Researcher: The target is bacterial S-adenosylmethionine decarboxylase proenzyme: MKTIGRHLIAEYYDCRRETLDEVDTVRQAMVDAAQSIGATVIGESFHQFQPQGVSGTVVIAESHLSVHTWPENGYVAVDIYTCGGLDPRIGFELLRARLGANSCRVQEIVRGLPEEIDADATLTASDVQIISRTAPLQSWVPADLEPKAPQSSRVIAA

The starting minibinder is: GYAGLSLSELYRIFKKMSASELDRLRRELEREVAEVERRIMEAMANGGSEEEIARLRWELHGVATQLIMAEIVRQLQ

The predicted pose of the binder on its target:
């Protein structure tokens, strides 16, 4: 039984600020990102807030994509969660281009590992582990989609 | 509310609701969103710190996540 999923946690910095406050633009970018991954979109909802900002979610057959924007800071937070057979990095790079981000930070978390699930069957509440995120997980951006930011953003780093 | 729940948890809970229950929940969440928006605008008008406004923006995200999921589940019915 396949339980493995890939979950990207993405930070986009120095984006085009006007774009971040346009709900239809953000919605279309997120839907296009889901489709670029090869996911089947089953539902989506997006809201524009006062004084500014957009939040939204695309539910896909395999999981979801979510977004929150801070136009005042040029900042966007995105997460992309897919089954292990899909590559969420494709959607990450599409969004980078659509939002006009000059730099980004991304982490990928592999979830549903069978060995952890099997070991967890013997765990109790007293065995909870809290894992510090002091070092970024290695991430990947396709070379033809790599950002051209002035920082060292060719490889995602904390 | 349902603060702190994952999208999967919200989906499972909201999927069990009737259309009328979801419509009532959506209206309640819309009111909560508006209240947080009012608090943000008030804090900005009164010279609230960047930290205070940031906390309110995160609170807005939390309520918005619930509203968004309720809307999606309603669409699927």
């Amino acid at each position: 039984m396949k339980t493995i999923g890939r979950h990207l946690i993405a930070e986009y910095y120095d984006c085009r600020r006007e774009t971040l406050d346009e709900v239809d633009t953000v919605r279309q970018a997120m839907v296009d990102a889901a489709q670029s991954i090869g996911a089947t979109v089953i539902g989506e909802s997006f809201h524009q807030f006062q004084p500014q900002g957009v939040s939204g979610t695309v539910v896909i057959a395999e999981s979801h994509l979510s977004v929150h924007t801070w136009p005042e800071n040029g900042y966007v937070a995105v997460d992309i969660y897919t089954c292990g057979g899909l590559d969420p990095r494709i959607g990450f790079e599409l969004l980078r281009a659509r939002l006009g981000a000059n730099s980004c930070r991304v982490q990928e978390i592999v979830r549903g590992l069978p060995e952890e699930i099997d070991a967890d069957a013997t765990l109790t509440a007293s065995d909870v582990q809290i894992i510090s995120r002091t070092a970024p997980l290695q991430s990947w951006v396709p070379a033809d989609l790599e950002p051209k930011a002035p920082q060292s953003s060719r490889v995602i780093a904390a | 509310g349902y603060a702190g729940l994952s999208l999967s948890e919200l989906y499972r809970i909201f999927k069990k609701m009737s259309a009328s229950e979801l419509d009532r929940l959506r209206r309640e969440l819309e009111r909560e969103v508006a209240e947080v928006e009012r608090r943000i605008m008030e804090a900005m008008a009164n010279g609230g710190s960047e930290e205070e406004i940031a906390r309110l923006r995160w609170e807005l995200h939390g309520v918005a996540t619930q509203l968004i999921m309720a809307e999606i589940v309603r669409q699927l019915q």

Modeller: All structures and binding changes here are computed predictions, not measurements.

Researcher: The binder's H61, on helix 3, hydrogen-bonds to the target's S55 and H68 and rests against H68 and W70. Does H61R help or hurt?

Modeller: It helps, by prediction, so this variant becomes the incumbent, the design that further mutations are made from. R61 still lies against the target's H68 and W70, but its hydrogen bond goes to the backbone of T69. The longer side chain may reach a better partner there, enough to offset the binder's R57 losing a hydrogen bond to the target's Q52 backbone.

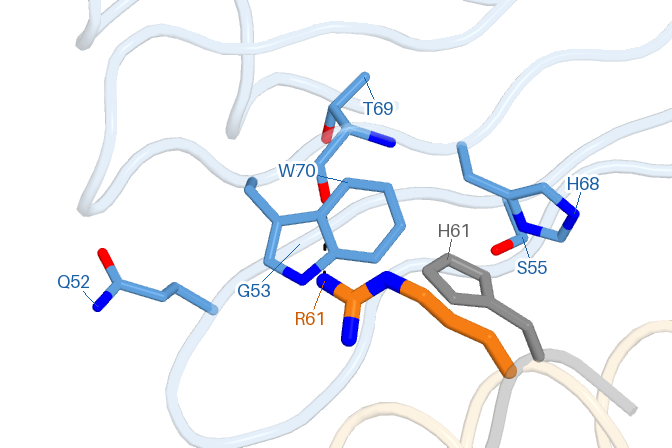
H61R, with the old side chain in gray, the new one in orange, and target residues including S55, H68, T69 and W70 in blue. Throughout, dashed lines are the polar contacts of just the one model drawn; some don't hold up in repeat predictions, and the text doesn't count them.

Researcher: On binder helix 1, L7 touches the target's H64. Is the L7Y variant going to bind worse?

Modeller: Yes, it is predicted to, so L7 stays. Tyrosine contacts the target's T57 and S66 instead, with a hydrogen bond to T57, while the binder's I68 loses touch with the target's H47. The new bond apparently does not repay the packing that is given up.

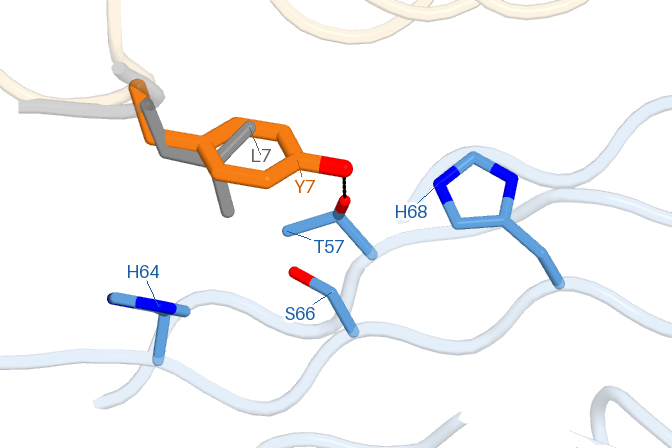
L7Y beside target residues T57, H64, S66 and H68.

Researcher: The binder's R57, on helix 3, lies against the target's E72 and forms a salt bridge with it. What's the verdict on R57L?

Modeller: Unfavourable, with weaker predicted binding, and the incumbent stands. Leucine only grazes E72 and has no charge to pair with its carboxylate, so the missing salt bridge is the likely cost.

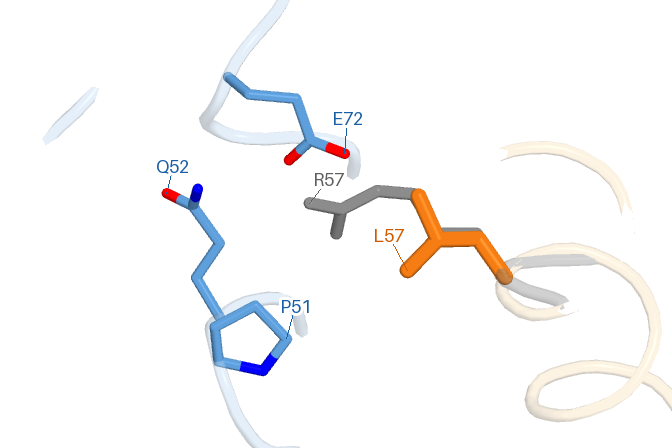
R57L with the target's P51, Q52 and E72.

Researcher: L60, on binder helix 3, sits against the target's F49. Is L60K a help, a hindrance, or neither?

Modeller: A large hindrance in the model, so it is dropped. The variant cannot be placed reliably on the target, leaving its contacts unknown. Presumably a charged amine is a poor substitute for leucine's nonpolar surface beside this ring.

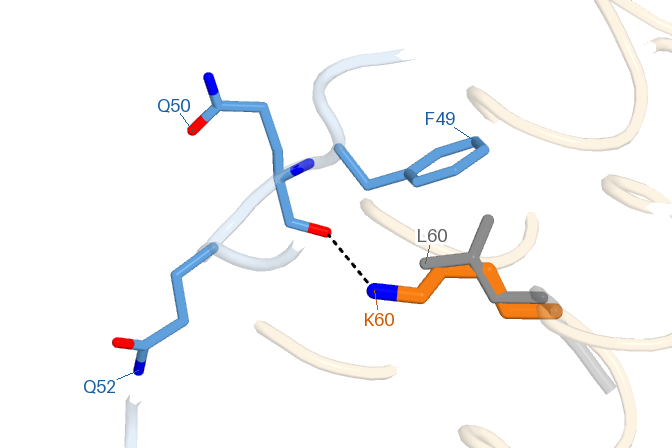
L60K with the target's F49, Q50 and Q52.

Researcher: T65, also on binder helix 3, just brushes the target's H68. Explain briefly how T65I changes binding.

Modeller: It erodes predicted binding and is not kept. Isoleucine makes only a glancing contact with the target's T57. It probably puts a nonpolar group in polar surroundings without gaining useful packing.

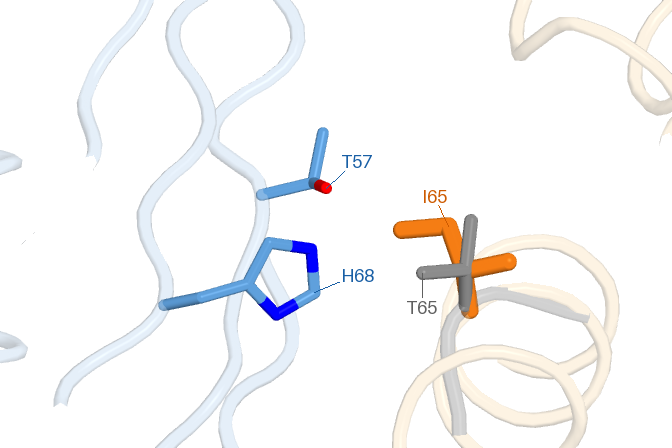
T65I near target residues T57 and H68.

Researcher: The binder's W58, on helix 3, leans on the target's W70. Does W58V help or hurt?

Modeller: It hurts modelled binding, and W58 remains. Valine makes no lasting contact with the target, although the binder's I72 picks up the target's G43. A small branched side chain seems unable to span the distance that the broad indole ring covers.

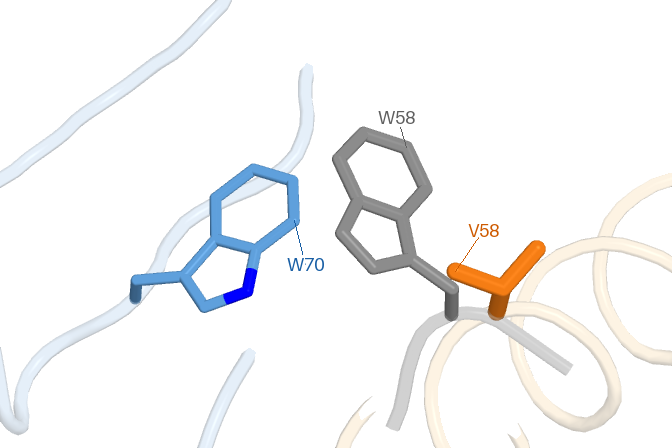
W58V and the target's W70.

Researcher: E71, on binder helix 3, hydrogen-bonds to the target's S45 and H47 and also rests on H47. Is the E71S variant going to bind better or worse?

Modeller: Worse, by prediction, so glutamate stays. Serine hardly reaches S45 and appears too short to make either hydrogen bond. Other contacts shift too: the binder's L67 and I68 leave the target's H47, the binder's V33 moves from the target's F49 to H47, and the binder's R61 meets F49. This suggests that E71 helps hold the binder in position.

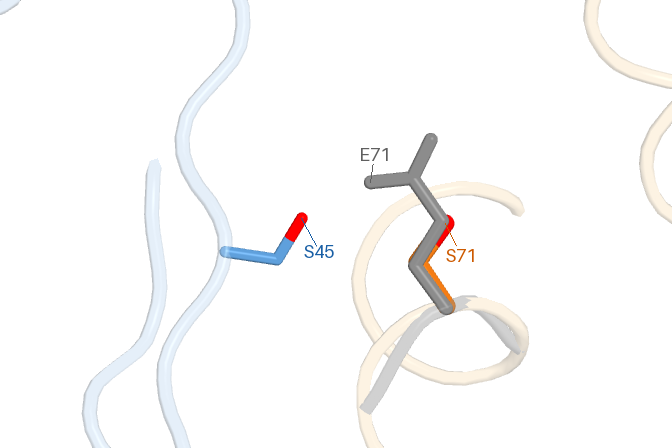
E71S near the target's S45, with the old binder laid onto the new pose.

Researcher: On binder helix 2, E37 touches the target's Q50 and hydrogen-bonds to its backbone. What's the verdict on E37V?

Modeller: Strongly unfavourable, with much weaker binding expected, and the incumbent is unchanged. No trustworthy bound arrangement emerges, so I cannot describe new contacts. Valine's side chain cannot accept a hydrogen bond, which may deprive the binder of an anchor on this target loop.

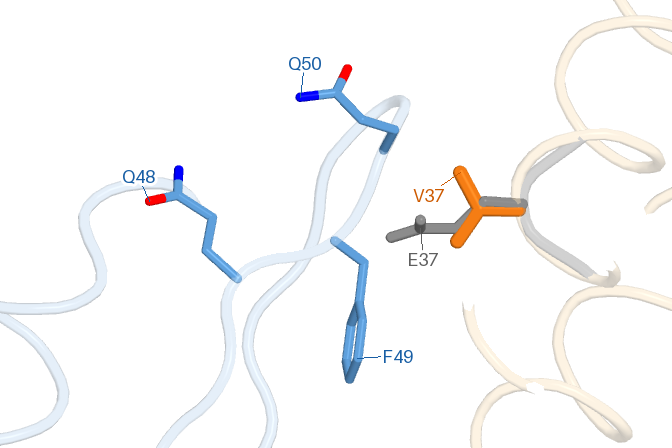
E37V by the target's Q48, F49 and Q50, with the variant laid onto the earlier design's pose.

Researcher: Y11, on binder helix 1, has no consistent contact with the target. Could you give me your verdict on Y11R: a help, a hindrance, or neither?

Modeller: A help, as computed, and it joins H61R in the incumbent. R11 hydrogen-bonds to the backbone of the target's A61, and the binder's I72 gains contact with the target's G43. Loops often leave backbone carbonyls exposed, and a long, flexible donor such as arginine probably reaches one more easily than tyrosine does.

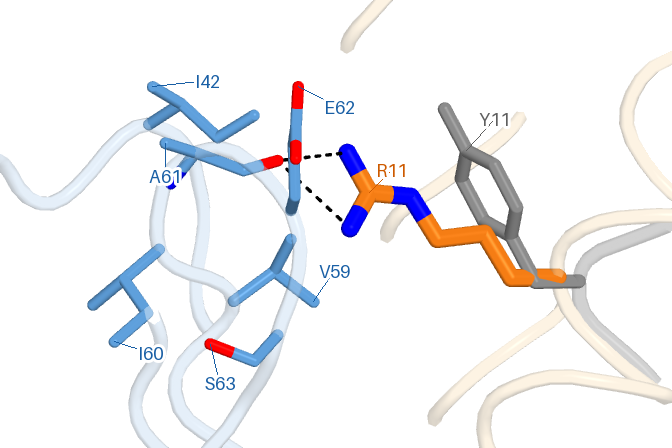
Y11R with target residues including V59, I60, A61, E62 and S63.

Researcher: The binder's I72, on helix 3, nestles against the target's strand residues G43, E44, S45, T57 and V59. How does I72M change binding?

Modeller: It sharply erodes predicted binding, so I72 is retained. Methionine keeps the target's G43, E44 and V59 but loses S45 and T57, and the binder's R11 loses its bond to the target's A61 backbone. Both side chains are hydrophobic, so isoleucine's compact, branched shape is probably what matters.

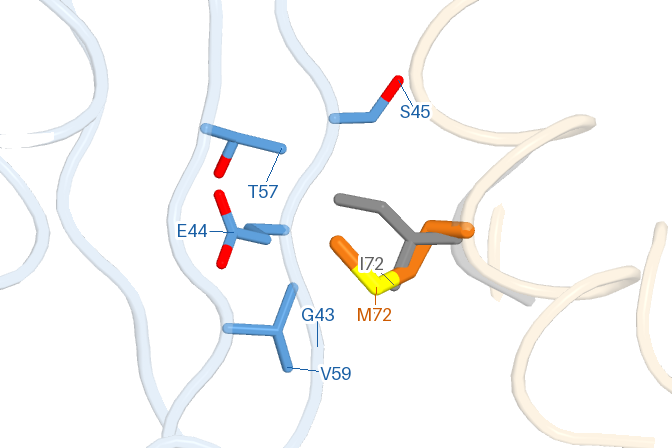
I72M among the target's G43, E44, S45, T57 and V59.

Researcher: Back to the binder's L60 and its contact with the target's F49. Does L60Y help or hurt?

Modeller: It hurts badly in the prediction, and leucine stays again. Tyrosine still meets F49, but the binder's E37 loses both its packing and its hydrogen bond with the target's Q50, and the binder's R57 no longer lies snugly against the target's E72. The extra bulk may displace those neighbours. Taken with L60K, this points to a need for a nonpolar side chain of moderate size.

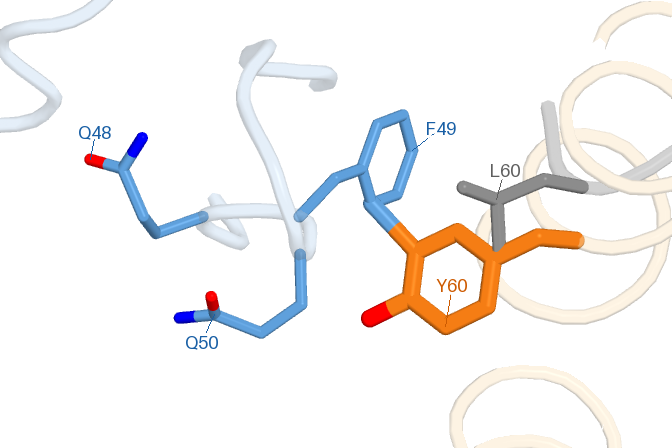
L60Y beside the target's Q48, F49 and Q50.

Researcher: The binder's R61 lies along the target's H68 and W70 and bonds to the T69 backbone. Is the R61K variant going to bind worse, better or about equally?

Modeller: Worse, according to the model, so arginine is kept. Lysine has the same partners, including that hydrogen bond, so the contacts do not explain the result. Arginine's flat guanidinium group might simply fit the two rings better.

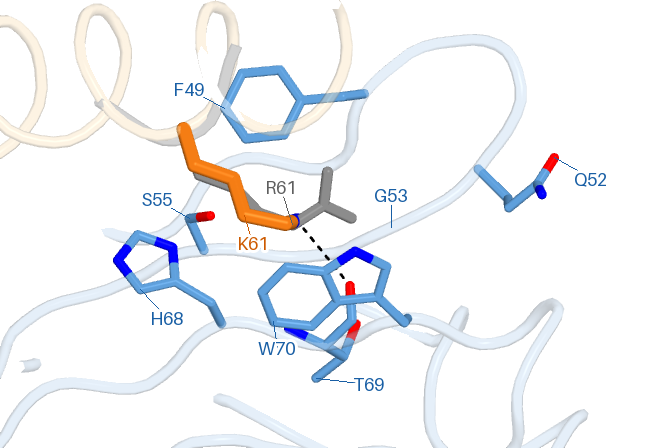
R61K with target residues including H68, T69 and W70.

Researcher: From those same R61 contacts, what's the verdict on R61H, which restores the binder's starting residue with Y11R now present?

Modeller: Unfavourable: computed binding weakens, and R61 remains. Histidine still touches the target's H68 and W70 and regains its hydrogen bonds to S55 and H68, but gives up the T69 backbone. The binder's R57 also loses its packing against the target's E72. Since lysine reaches T69 and still falls behind, arginine's advantage probably involves shape as well as reach.

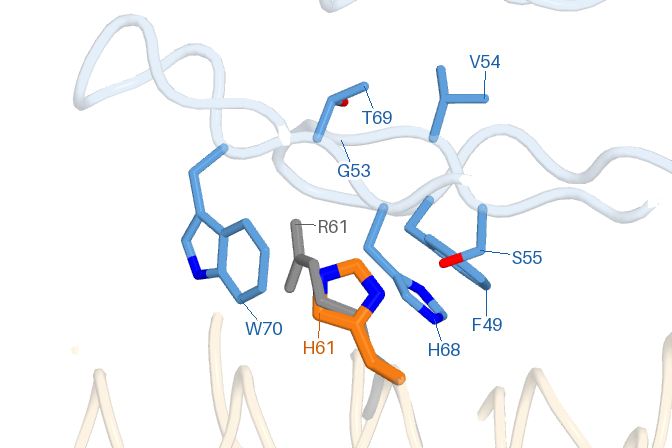
R61H with target residues including S55, H68, T69 and W70.

Researcher: The binder's T65 still makes only faint contact with the target's H68. Would you call T65D a help, a hindrance, or neither?

Modeller: A predicted help, making the incumbent Y11R/H61R/T65D. D65 hydrogen-bonds to the target's H68, while the binder's R11 adds contact with the target's V59 and a hydrogen bond to the I60 backbone. A carboxylate is a good acceptor for a histidine ring's NH, which may explain why aspartate improves on threonine here while isoleucine does worse.

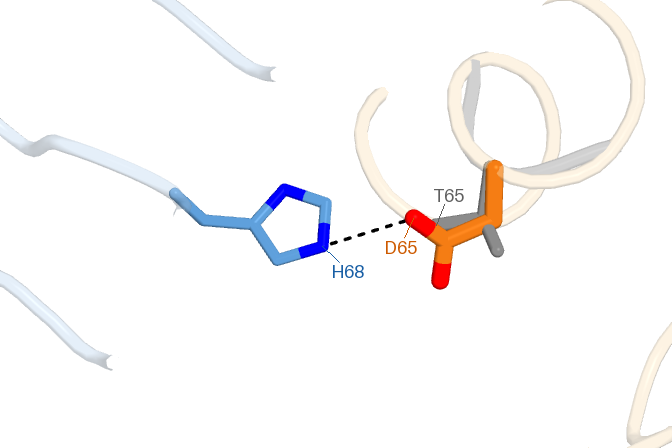
T65D and the target's H68.

Researcher: I68, on binder helix 3, covers the target's S45, H47, S55, G56 and T57. Explain how I68R changes binding.

Modeller: It severely erodes expected binding and is set aside. The model cannot settle where this variant sits, so any explanation is tentative. Isoleucine fits closely against the target's strands, where a long, charged side chain would probably lack both room and access to water.

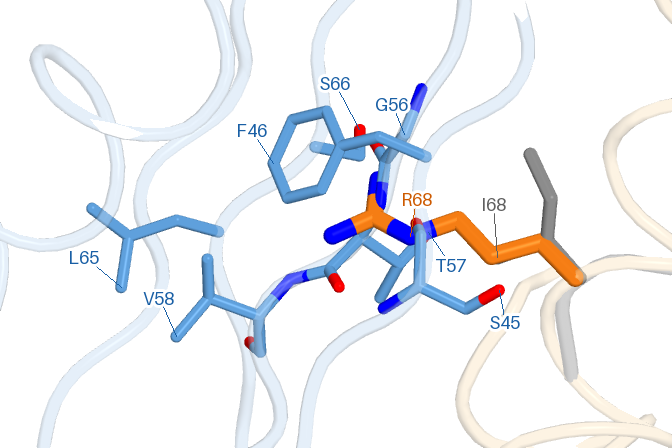
I68R near target residues including S45, G56 and T57, with the variant laid onto the earlier design's pose.

Researcher: The binder's R57 has its salt bridge and close packing with the target's E72. Does R57K help or hurt?

Modeller: It helps in the prediction and is carried forward. K57 keeps the salt bridge without the packing. Alongside R57L, that suggests the positive charge is what counts, though the contacts do not show why lysine beats arginine.

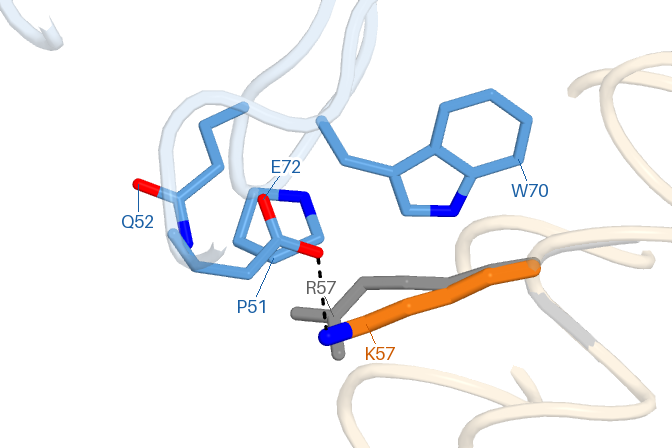
R57K with the target's P51, Q52, W70 and E72.

Researcher: Which variant is best overall?

Modeller: Y11R/R57K/H61R/T65D, which is predicted to bind far better than the start and has a confidently modelled interface. Its sequence is: GYAGLSLSELRRIFKKMSASELDRLRRELEREVAEVERRIMEAMANGGSEEEIARLKWELRGVADQLIMAEIVRQLQ

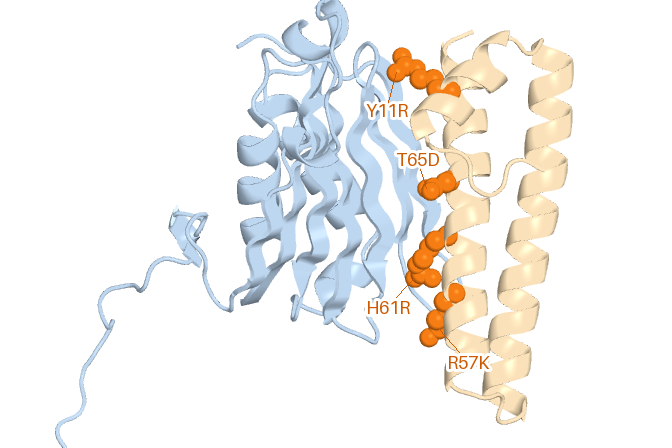
The whole final complex, with the target in pale blue, the binder in pale orange, and the side chains of Y11R/R57K/H61R/T65D as orange spheres.

Researcher: What does this target want from a binder?

Modeller: The predictions favour a closely fitted hydrophobic core on binder helix 3: isoleucines at 68 and 72 against the target's strands, leucine at 60 against its F49, and tryptophan at 58 against its W70. On helix 1, leucine is preferred to tyrosine at 7, beside the target's H64.

Around that core, they favour polar side chains that reach specific partners. Binder position 57 prefers a positive charge, best as lysine, facing the target's E72. Arginine suits position 61, along the target's H68 and W70 and bonded to the T69 backbone. It also suits position 11, which in the final model bonds to the backbone of the target's I60, A61 and S63. Carboxylates suit binder positions 37, 65 and 71, which respectively engage the target's Q50 backbone, its H68, and its S45 and H47.

The largest predicted penalties come from putting a positive charge at binder position 60 or 68, enlarging 60 to tyrosine, exchanging the branched residue at 72 for methionine, and replacing E37 with valine. The predictions also advise against short side chains at 58 and 71, and nonpolar ones at 57 and 65.